Reshaping a minibinder against bleomycin resistance protein

The binder covers a patch of bleomycin resistance protein where several loops meet a strand and parts of helices. This surface mixes basic side chains with proline and aromatic rings and exposed backbone.

Target: MPSGGFARLVPEFDVFDLERSKNFWCDILGFQIAYQRPENLFIYIELQGAQVMLNQRNGNWETEPLERPLGRGINFQISVDSVAPLLDALKQHKWALFKECHDAWYRIAGEERGNRQFLVQDPDGYLLRFAEDLGKR

Starting binder, 86 residues: GDIDEVDVTIRDDDGKEVRLTVKKDGDDIDITVTKGDFNKDFRVNLADDDDWPFWVTYRRDDDDPDKLVVIVQNEYGKASSFTVDL

Predicted structure:
Amino acid sequence: MPSGGFARLVPEFDVFDLERSKNFWCDILGFQIAYQRPENLFIYIELQGAQVMLNQRNGNWETEPLERPLGRGINFQISVDSVAPLLDALKQHKWALFKECHDAWYRIAGEERGNRQFLVQDPDGYLLRFAEDLGKR
Amino acid sequence: GDIDEVDVTIRDDDGKEVRLTVKKDGDDIDITVTKGDFNKDFRVNLADDDDWPFWVTYRRDDDDPDKLVVIVQNEYGKASSFTVDL
């Protein structure tokens, strides 16, 4: 069970090889398995309140034939307390980044708020944006 | 069968077509970038021999929006990148 209860929006990713995905999401990035259905090749994972479902493709959710990179036109912003541990783990495993760590400042309601963020693609190309809140300036 | 060649078509800000032909050649990947009469080849190595298949993604360069960063990546997180003038 997810530690803070189920989130209101939880993406479910079809993946080509669940064990490959577990290696990236769980072993490298440190997502924890909240529950799983191994007989269905399905896991529900969480990190710092972010929740994601990974499902090995079986035809049920394929609106078009799947070709990598998956998730085209979408990135998933995942808020974390700090990007440093994730960057360290990716570097240790020699996993390339889509975009290097940088600070980005956005105008929101008359003020600027910042994220320290990087982007990385998972084994199927799903584009993830890990963001650490820098607050306002 | 395995796919030894991938064609990717993107458009620059003026709507002009930029074509990338990405092709395996042994342990290396040959990339041809074509824009009009312009043609330029790049050769990258994704490390180990078993890193196929791969895919191509792209983004604007961080410092120069008239440059495109092209990224060739596989399911193991191995990648090579290069820039193309748009």
């Amino acid at each position: 069970m997810p530690s803070g209860g189920f989130a209101r929006l939880v993406p479910e990713f079809d993946v080509f090889d669940l064990e490959r995905s577990k290696n990236f999401w769980c072993d490298i990035l440190g997502f924890q398995i909240a529950y799983q259905r191994p007989e269905n090749l399905f896991i529900y994972i969480e990190l710092q309140g972010a929740q994601v479902m990974l499902n090995q493709r079986n035809g049920n959710w394929e609106t078009e034939p799947l070709e990598r990179p998956l998730g085209r036109g979408i990135n998933f912003q995942i808020s974390v307390d700090s990007v440093a541990p994730l960057l360290d783990a990716l570097k240790q495993h020699k996993w390339a980044l889509f975009k290097e760590c940088h600070d980005a400042w956005y105008r929101i309601a008359g003020e600027e708020r910042g994220n320290r963020q990087f982007l990385v693609q998972d084994p199927d190309g799903y584009l993830l944006r890990f963001a650490e809140d820098l607050g306002k300036r | 069968g395995d796919i030894d060649e991938v064609d990717v078509t993107i458009r620059d800000d003026d709507g002009k077509e930029v074509r990338l032909t990405v092709k395996k050649d042994g342990d290396d990947i040959d990339i041809t970038v074509t824009k009009g009469d312009f043609n330029k080849d790049f050769r990258v190595n994704l490390a180990d021999d078993d890193d196929w298949p791969f895919w191509v993604t792209y983004r604007r360069d961080d410092d120069d929006p008239d440059k495109l960063v092209v990224i060739v990546q596989n399911e193991y997180g191995k990648a090579s990148s290069f820039t193309v003038d748009l």

All structures and outcomes here are computed, and no claim about binding has been tested by experiment. Each trial places mutations in the parent, the best binder so far.

Trial 1. Glycine 77 to phenylalanine with lysine 78 to aspartate is predicted to be very harmful. No reliable complex emerges. In the parent, Gly77 makes a backbone hydrogen bond to target Ala96, while Lys78 only grazes target Lys94. A bulky ring may prevent the two backbones from meeting, though the aspartate could also contribute.

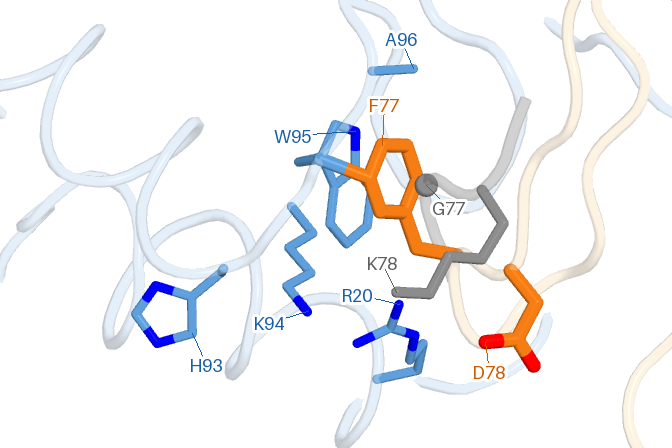
Glycine 77 to phenylalanine and lysine 78 to aspartate near target Lys94 and Ala96, with old side chains gray, new ones orange and target residues blue. Dashes in these pictures mark polar contacts in a single prediction; a bond that most other predictions lack is treated as absent in the text.

Trial 2. Glutamate 75 to phenylalanine and lysine 78 to glutamate are together predicted to be harmful. Binder Glu75 forms salt bridges with target Arg20 and Arg68 and rests on target Pro123; phenylalanine merely lies against Arg20. Position 78 still just brushes target Lys94. A new hydrogen bond from binder Gln73 to the target's Ala96 backbone apparently cannot offset the lost charge pairing.

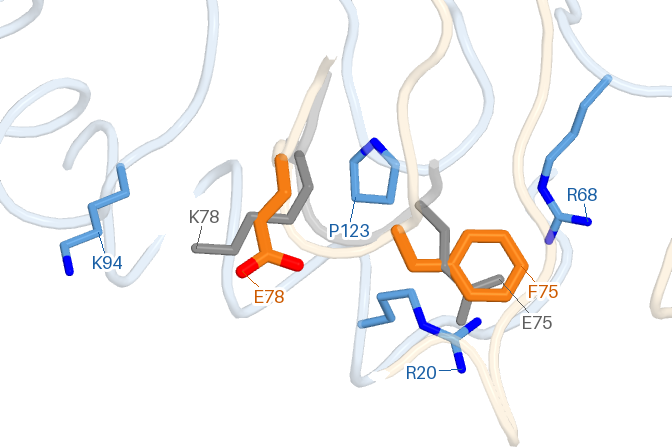
Glutamate 75 to phenylalanine and lysine 78 to glutamate, with target Arg20, Arg68, Lys94 and Pro123.

Trial 3. Tyrosine 58 to phenylalanine plus glutamate 75 to lysine is predicted to be severely harmful. The binder has no dependable placement. Its Tyr58 hardly reaches target Phe98, so the likelier cause is the charge reversal, which would put a positive side chain beside two target arginines.

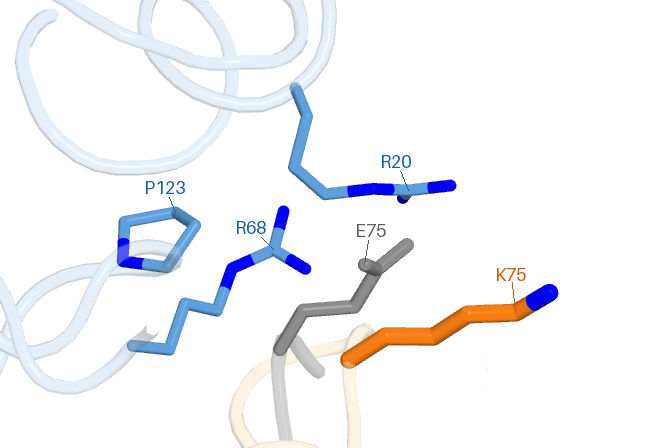
Glutamate 75 to lysine, overlaid on the parent's pose, with target Arg20, Arg68 and Pro123.

Trial 4. The pairing of isoleucine 71 to glutamate and alanine 79 to valine is predicted to be highly harmful. The complex becomes too uncertain to read. Binder Ile71 normally sits against target Phe98, a ring poorly suited to a carboxylate partner. Binder Ala79 lightly touches target Ala96, and a branched replacement may crowd that spot.

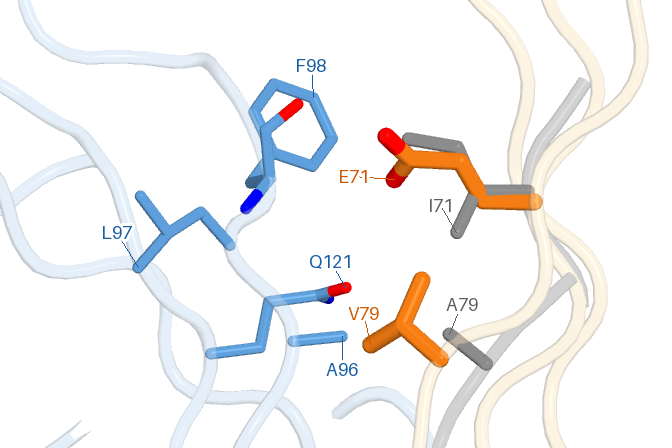
Isoleucine 71 to glutamate and alanine 79 to valine, overlaid on the parent's pose, with target Ala96 and Phe98.

Trial 5. Threonine 57 to serine with glutamate 75 to aspartate is predicted to be helpful, and this variant becomes the parent. Binder Ser57 keeps the hydrogen bond to target Gln121 and shifts its packing from target Pro69 and Gln121 to Phe98. Asp75 retains target Arg20 and Pro123 but gives up the Arg68 salt bridge. Elsewhere, binder Pro53 meets target Arg68 and binder Trp55 hydrogen-bonds to Gln121. The shorter side chains may let the surfaces settle together while preserving their chemistry.

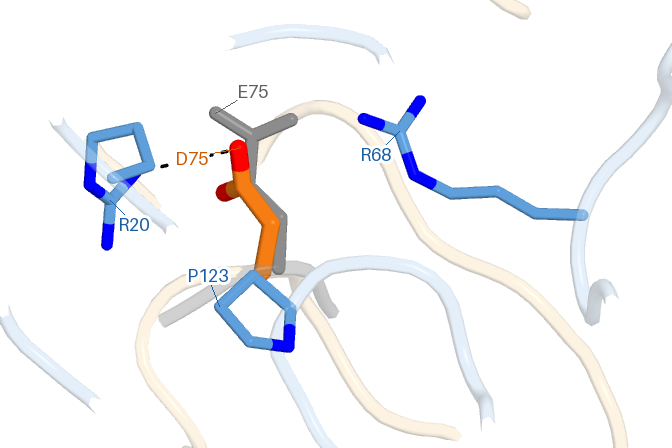
Glutamate 75 to aspartate, with target Arg20, Arg68 and Pro123.

Trial 6. Isoleucine 71 to valine and alanine 79 to tyrosine are jointly predicted to be very harmful. No credible binding arrangement remains. Valine offers less surface to target Phe98, and tyrosine needs far more room beside target Ala96. As in trial 4, both positions change, so their effects cannot be separated.

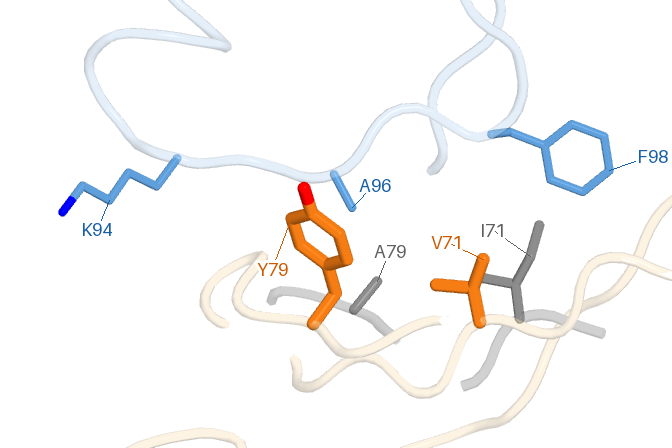
Isoleucine 71 to valine and alanine 79 to tyrosine, with target Lys94, Ala96 and Phe98.

Trial 7. Aspartate 41 to serine plus lysine 78 to arginine is predicted to be helpful, and both mutations carry forward. The parent's Lys78 has no lasting contact, whereas arginine lies along target Lys94 and hydrogen-bonds to the backbone of target His93 and Lys94. Its several hydrogen-bond donors suit the carbonyls at a helix end. Binder Trp55 loses contact with target Asp124. Position 41 stays off the interface, making arginine the probable source of the gain.

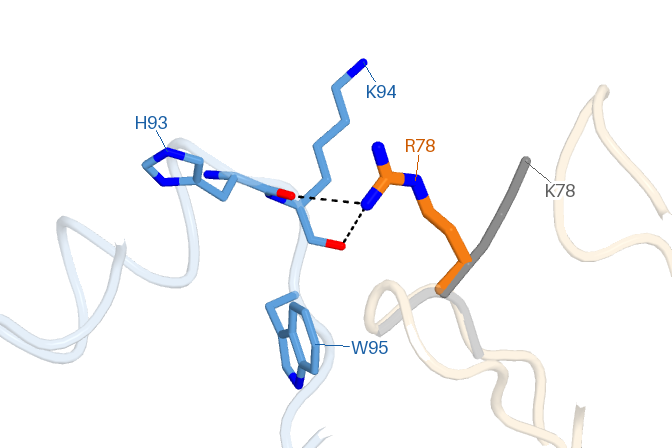
Lysine 78 to arginine, with target His93, Lys94 and Trp95.

Trial 8. Together, tryptophan 55 to phenylalanine and leucine 68 to arginine are predicted to be helpful, giving a new parent. The smaller ring still covers target Arg68, Pro69, Gln121 and Gly125, and trades Pro123 for Asp124. Binder Gln73 gains a hydrogen bond to the target's Gln121 backbone, although binder Ser57 leaves target Phe98. The binder's own position 68 makes no sustained target contact, so a better ring fit is the plausible explanation.

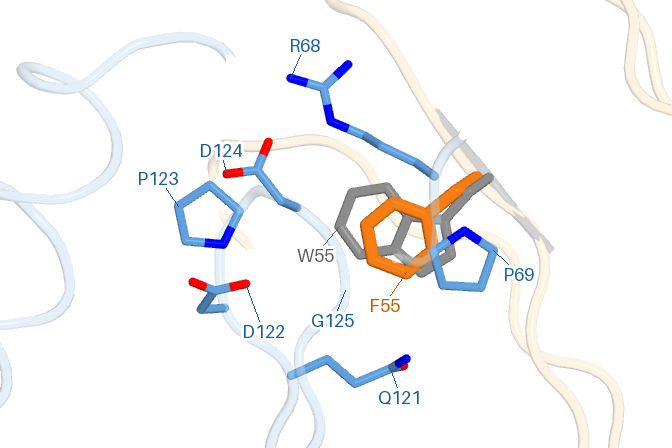
Tryptophan 55 to phenylalanine, with target Arg68, Pro69 and Gln121 through Gly125.

Trial 9. Isoleucine 10 to valine with arginine 78 to lysine is predicted to be harmful. In this parent Arg78 leans on target Lys94, and lysine loses that contact. Binder position 10 does not engage the target either way. Alongside trial 7, this suggests that arginine's reach and shape matter beyond its charge.

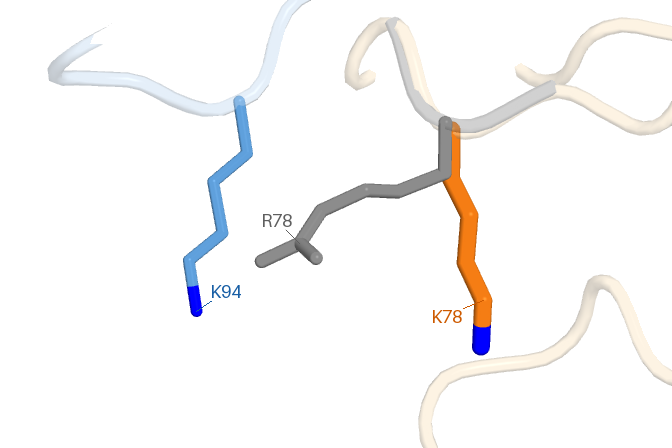
Arginine 78 to lysine, with target Lys94.

Trial 10. Combining phenylalanine 55 to arginine with arginine 78 to lysine is predicted to be severely harmful. The binder finds no convincing position. Since the same lysine costs less in trial 9, the extra damage probably comes from position 55, where a flexible positive side chain replaces a well-packed ring next to target Arg68.

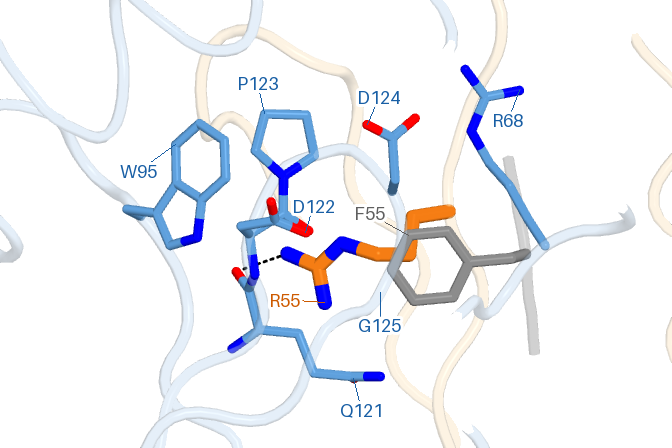
Phenylalanine 55 to arginine, with target Arg68, Trp95 and Gln121 through Gly125.

Trial 11. Phenylalanine 55 to lysine and arginine 78 to leucine are predicted to be highly harmful as a pair. The modelled complex is unreliable. Lysine probably cannot replace the ring's broad contact around target Pro69 and Gly125, while leucine removes the polar tip that can engage the target's Lys94 backbone.

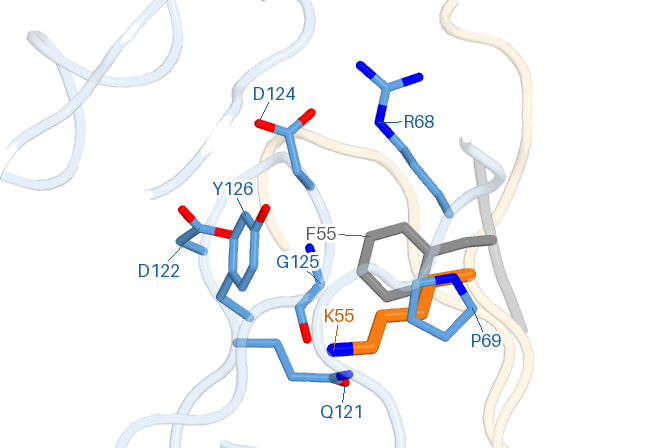
Phenylalanine 55 to lysine, overlaid on the parent's pose, with target Arg68, Pro69, Gln121 and Gly125.

Trial 12. Arginine 59 to glutamate plus aspartate 62 to glutamate is predicted to be very harmful. No trustworthy pose results. The parent's Arg59 rests against target Phe98 and Lys99 and hydrogen-bonds to the Phe98 backbone, while its Asp62 forms a salt bridge with Lys99. An extra acid might seem attractive near a lysine, but glutamate cannot donate arginine's hydrogen bond. Lengthening residue 62 may also disturb its pairing.

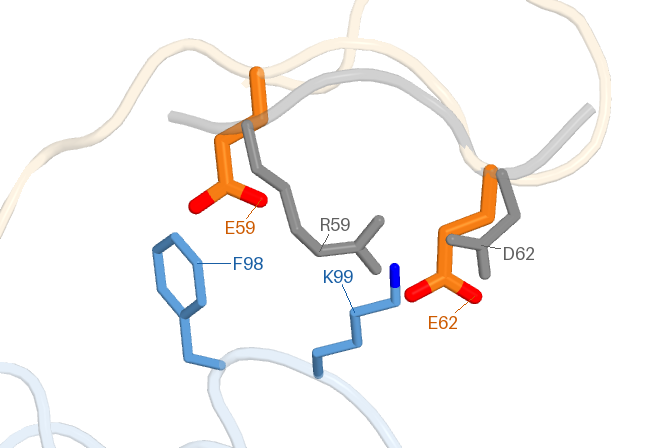
Arginine 59 to glutamate and aspartate 62 to glutamate, overlaid on the parent's pose, with target Phe98 and Lys99.

Trial 13. Proline 53 to aspartate with tyrosine 76 to leucine is predicted to be helpful, and the parent takes on both. Asp53 turns simple packing against target Arg68 into a salt bridge, and Leu76 lies against target Arg20 as tyrosine did. Arg20 also gains a hydrogen bond to the backbone of binder Asp51 and regains a salt bridge with binder Asp75 that had lapsed. Fuller pairing of the two arginines seems to outweigh a close approach of like charges between binder Arg59 and target Lys99.

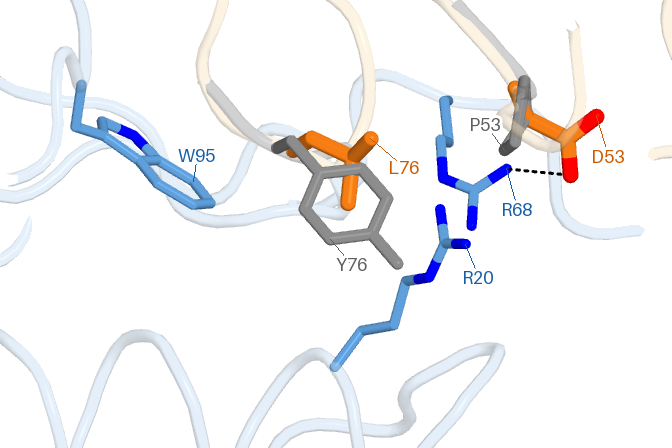
Proline 53 to aspartate and tyrosine 76 to leucine, with target Arg20, Arg68 and Trp95.

Trial 14. Leucine 20 to isoleucine and phenylalanine 38 to aspartate are predicted to be harmless, leaving the design about level, and the parent stays. Neither binder position has a persistent target contact before or after. Binder Arg78 comes close to the like charge of target Lys94, with no evident cost.

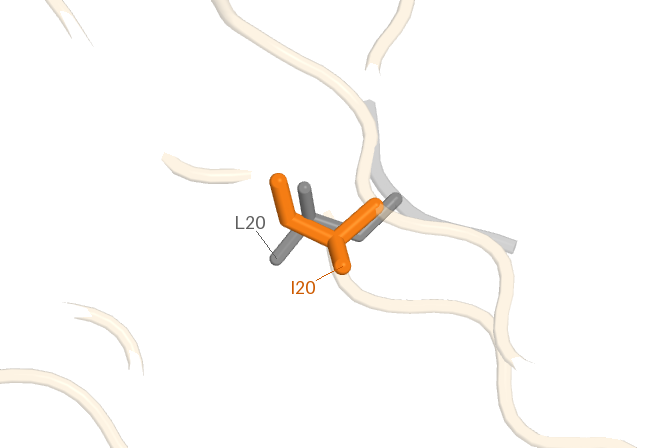
Leucine 20 to isoleucine, with no target residue near enough to show.

Trial 15. Arginine 59 to isoleucine combined with aspartate 75 to alanine is predicted to be strongly harmful. Isoleucine still touches target Phe98 but loses the backbone hydrogen bond and all contact with target Lys99. Alanine still touches target Arg20 but loses Pro123 and the salt bridges the parent makes to Arg20 and Arg68. Binder Asp53 picks up Arg20, yet binder Asp51 and Leu76 let go of it, and binder Ser57 loses its bond to target Gln121. Nonpolar contact appears to be a poor substitute for these polar links.

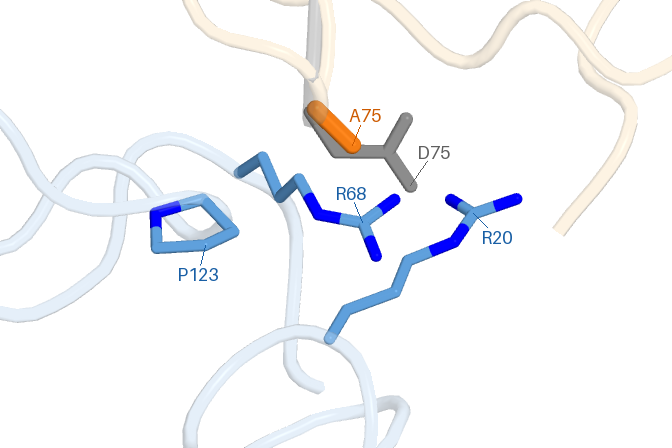
Aspartate 75 to alanine, with target Arg20, Arg68 and Pro123.

Trial 16. Phenylalanine 55 to lysine with aspartate 75 to glycine is predicted to be very harmful. The binder adopts a different pose in which neither position holds on to the target. Removing both the ring and the acid around target Arg68 probably leaves too little to fix the original orientation.

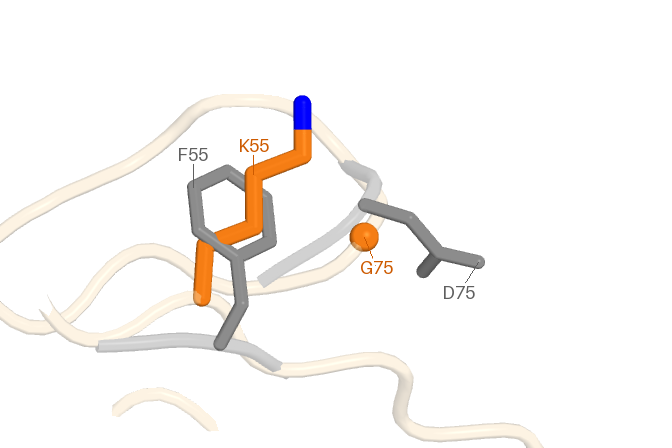
Phenylalanine 55 to lysine and aspartate 75 to glycine in an overlay of parent and variant, with no target residue near enough to show.

Trial 17. Glycine 77 to isoleucine plus arginine 78 to valine is predicted to be severely harmful. Position 77 loses its backbone bond to target Ala96. Valine only skims target Lys94 and Trp95, without arginine's bonds to the His93 and Lys94 backbone. Binder Phe55 shifts from target Gln121 to Pro123, and binder Gln73 moves its bond from Gln121 to Asp122. As in trial 1, bulk at 77 may hold the backbones apart, but both trials also alter 78.

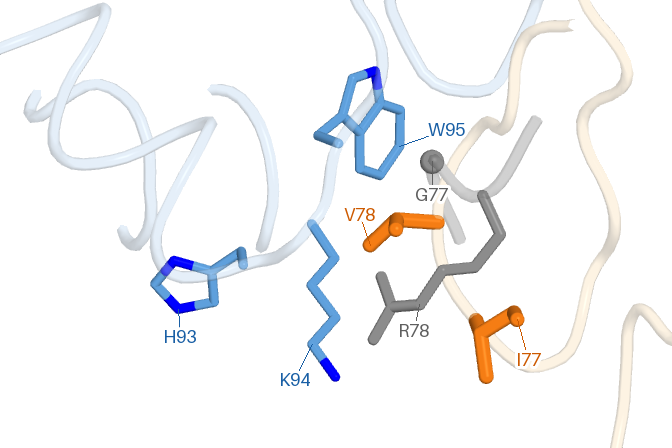
Glycine 77 to isoleucine and arginine 78 to valine, with target His93, Lys94 and Trp95.

The best design is the parent from trial 13, with a confidently modelled interface predicted to be far better than the starting one. It carries Ser41, Asp53, Phe55, Ser57, Arg68, Asp75, Leu76 and Arg78.

Final binder: GDIDEVDVTIRDDDGKEVRLTVKKDGDDIDITVTKGDFNKSFRVNLADDDDWDFFVSYRRDDDDPDKRVVIVQNDLGRASSFTVDL

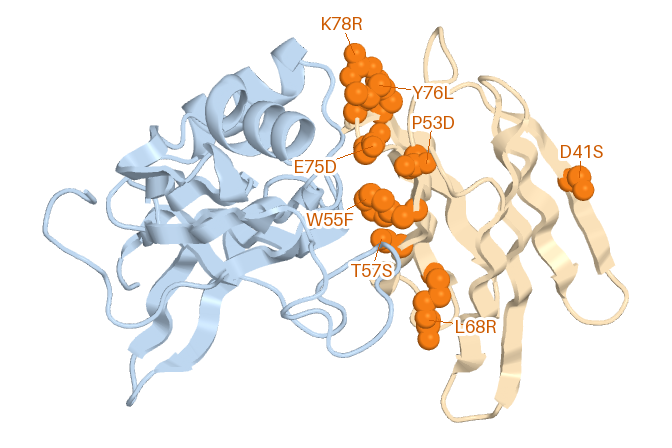
The final complex, with the target pale blue, the binder pale orange and side chains that differ from the start as orange spheres.

Against this target, the predictions favor acids at binder positions 53 and 75 to meet target Arg68 and Arg20, with Leu76 packed beside Arg20. They favor an aromatic ring at binder 55, preferably phenylalanine, across target Pro69 and the Gln121 to Gly125 segment, and a small hydroxyl side chain at 57 for Gln121. Around target Phe98 and Lys99, the preferred binder residues remain Ile71, Arg59 and Asp62.

Target backbone matters too: binder Gln73 reaches that of Gln121, Gly77 that of Ala96, and Arg78 that of His93 and Lys94. The predictions disfavor positive charge at binder 55 or 75, losing the acid at 75, replacing arginine at 59 or 78, and adding bulk at 77 or 79. Because every trial changes two residues, these preferences are inferences, best supported where several trials agree.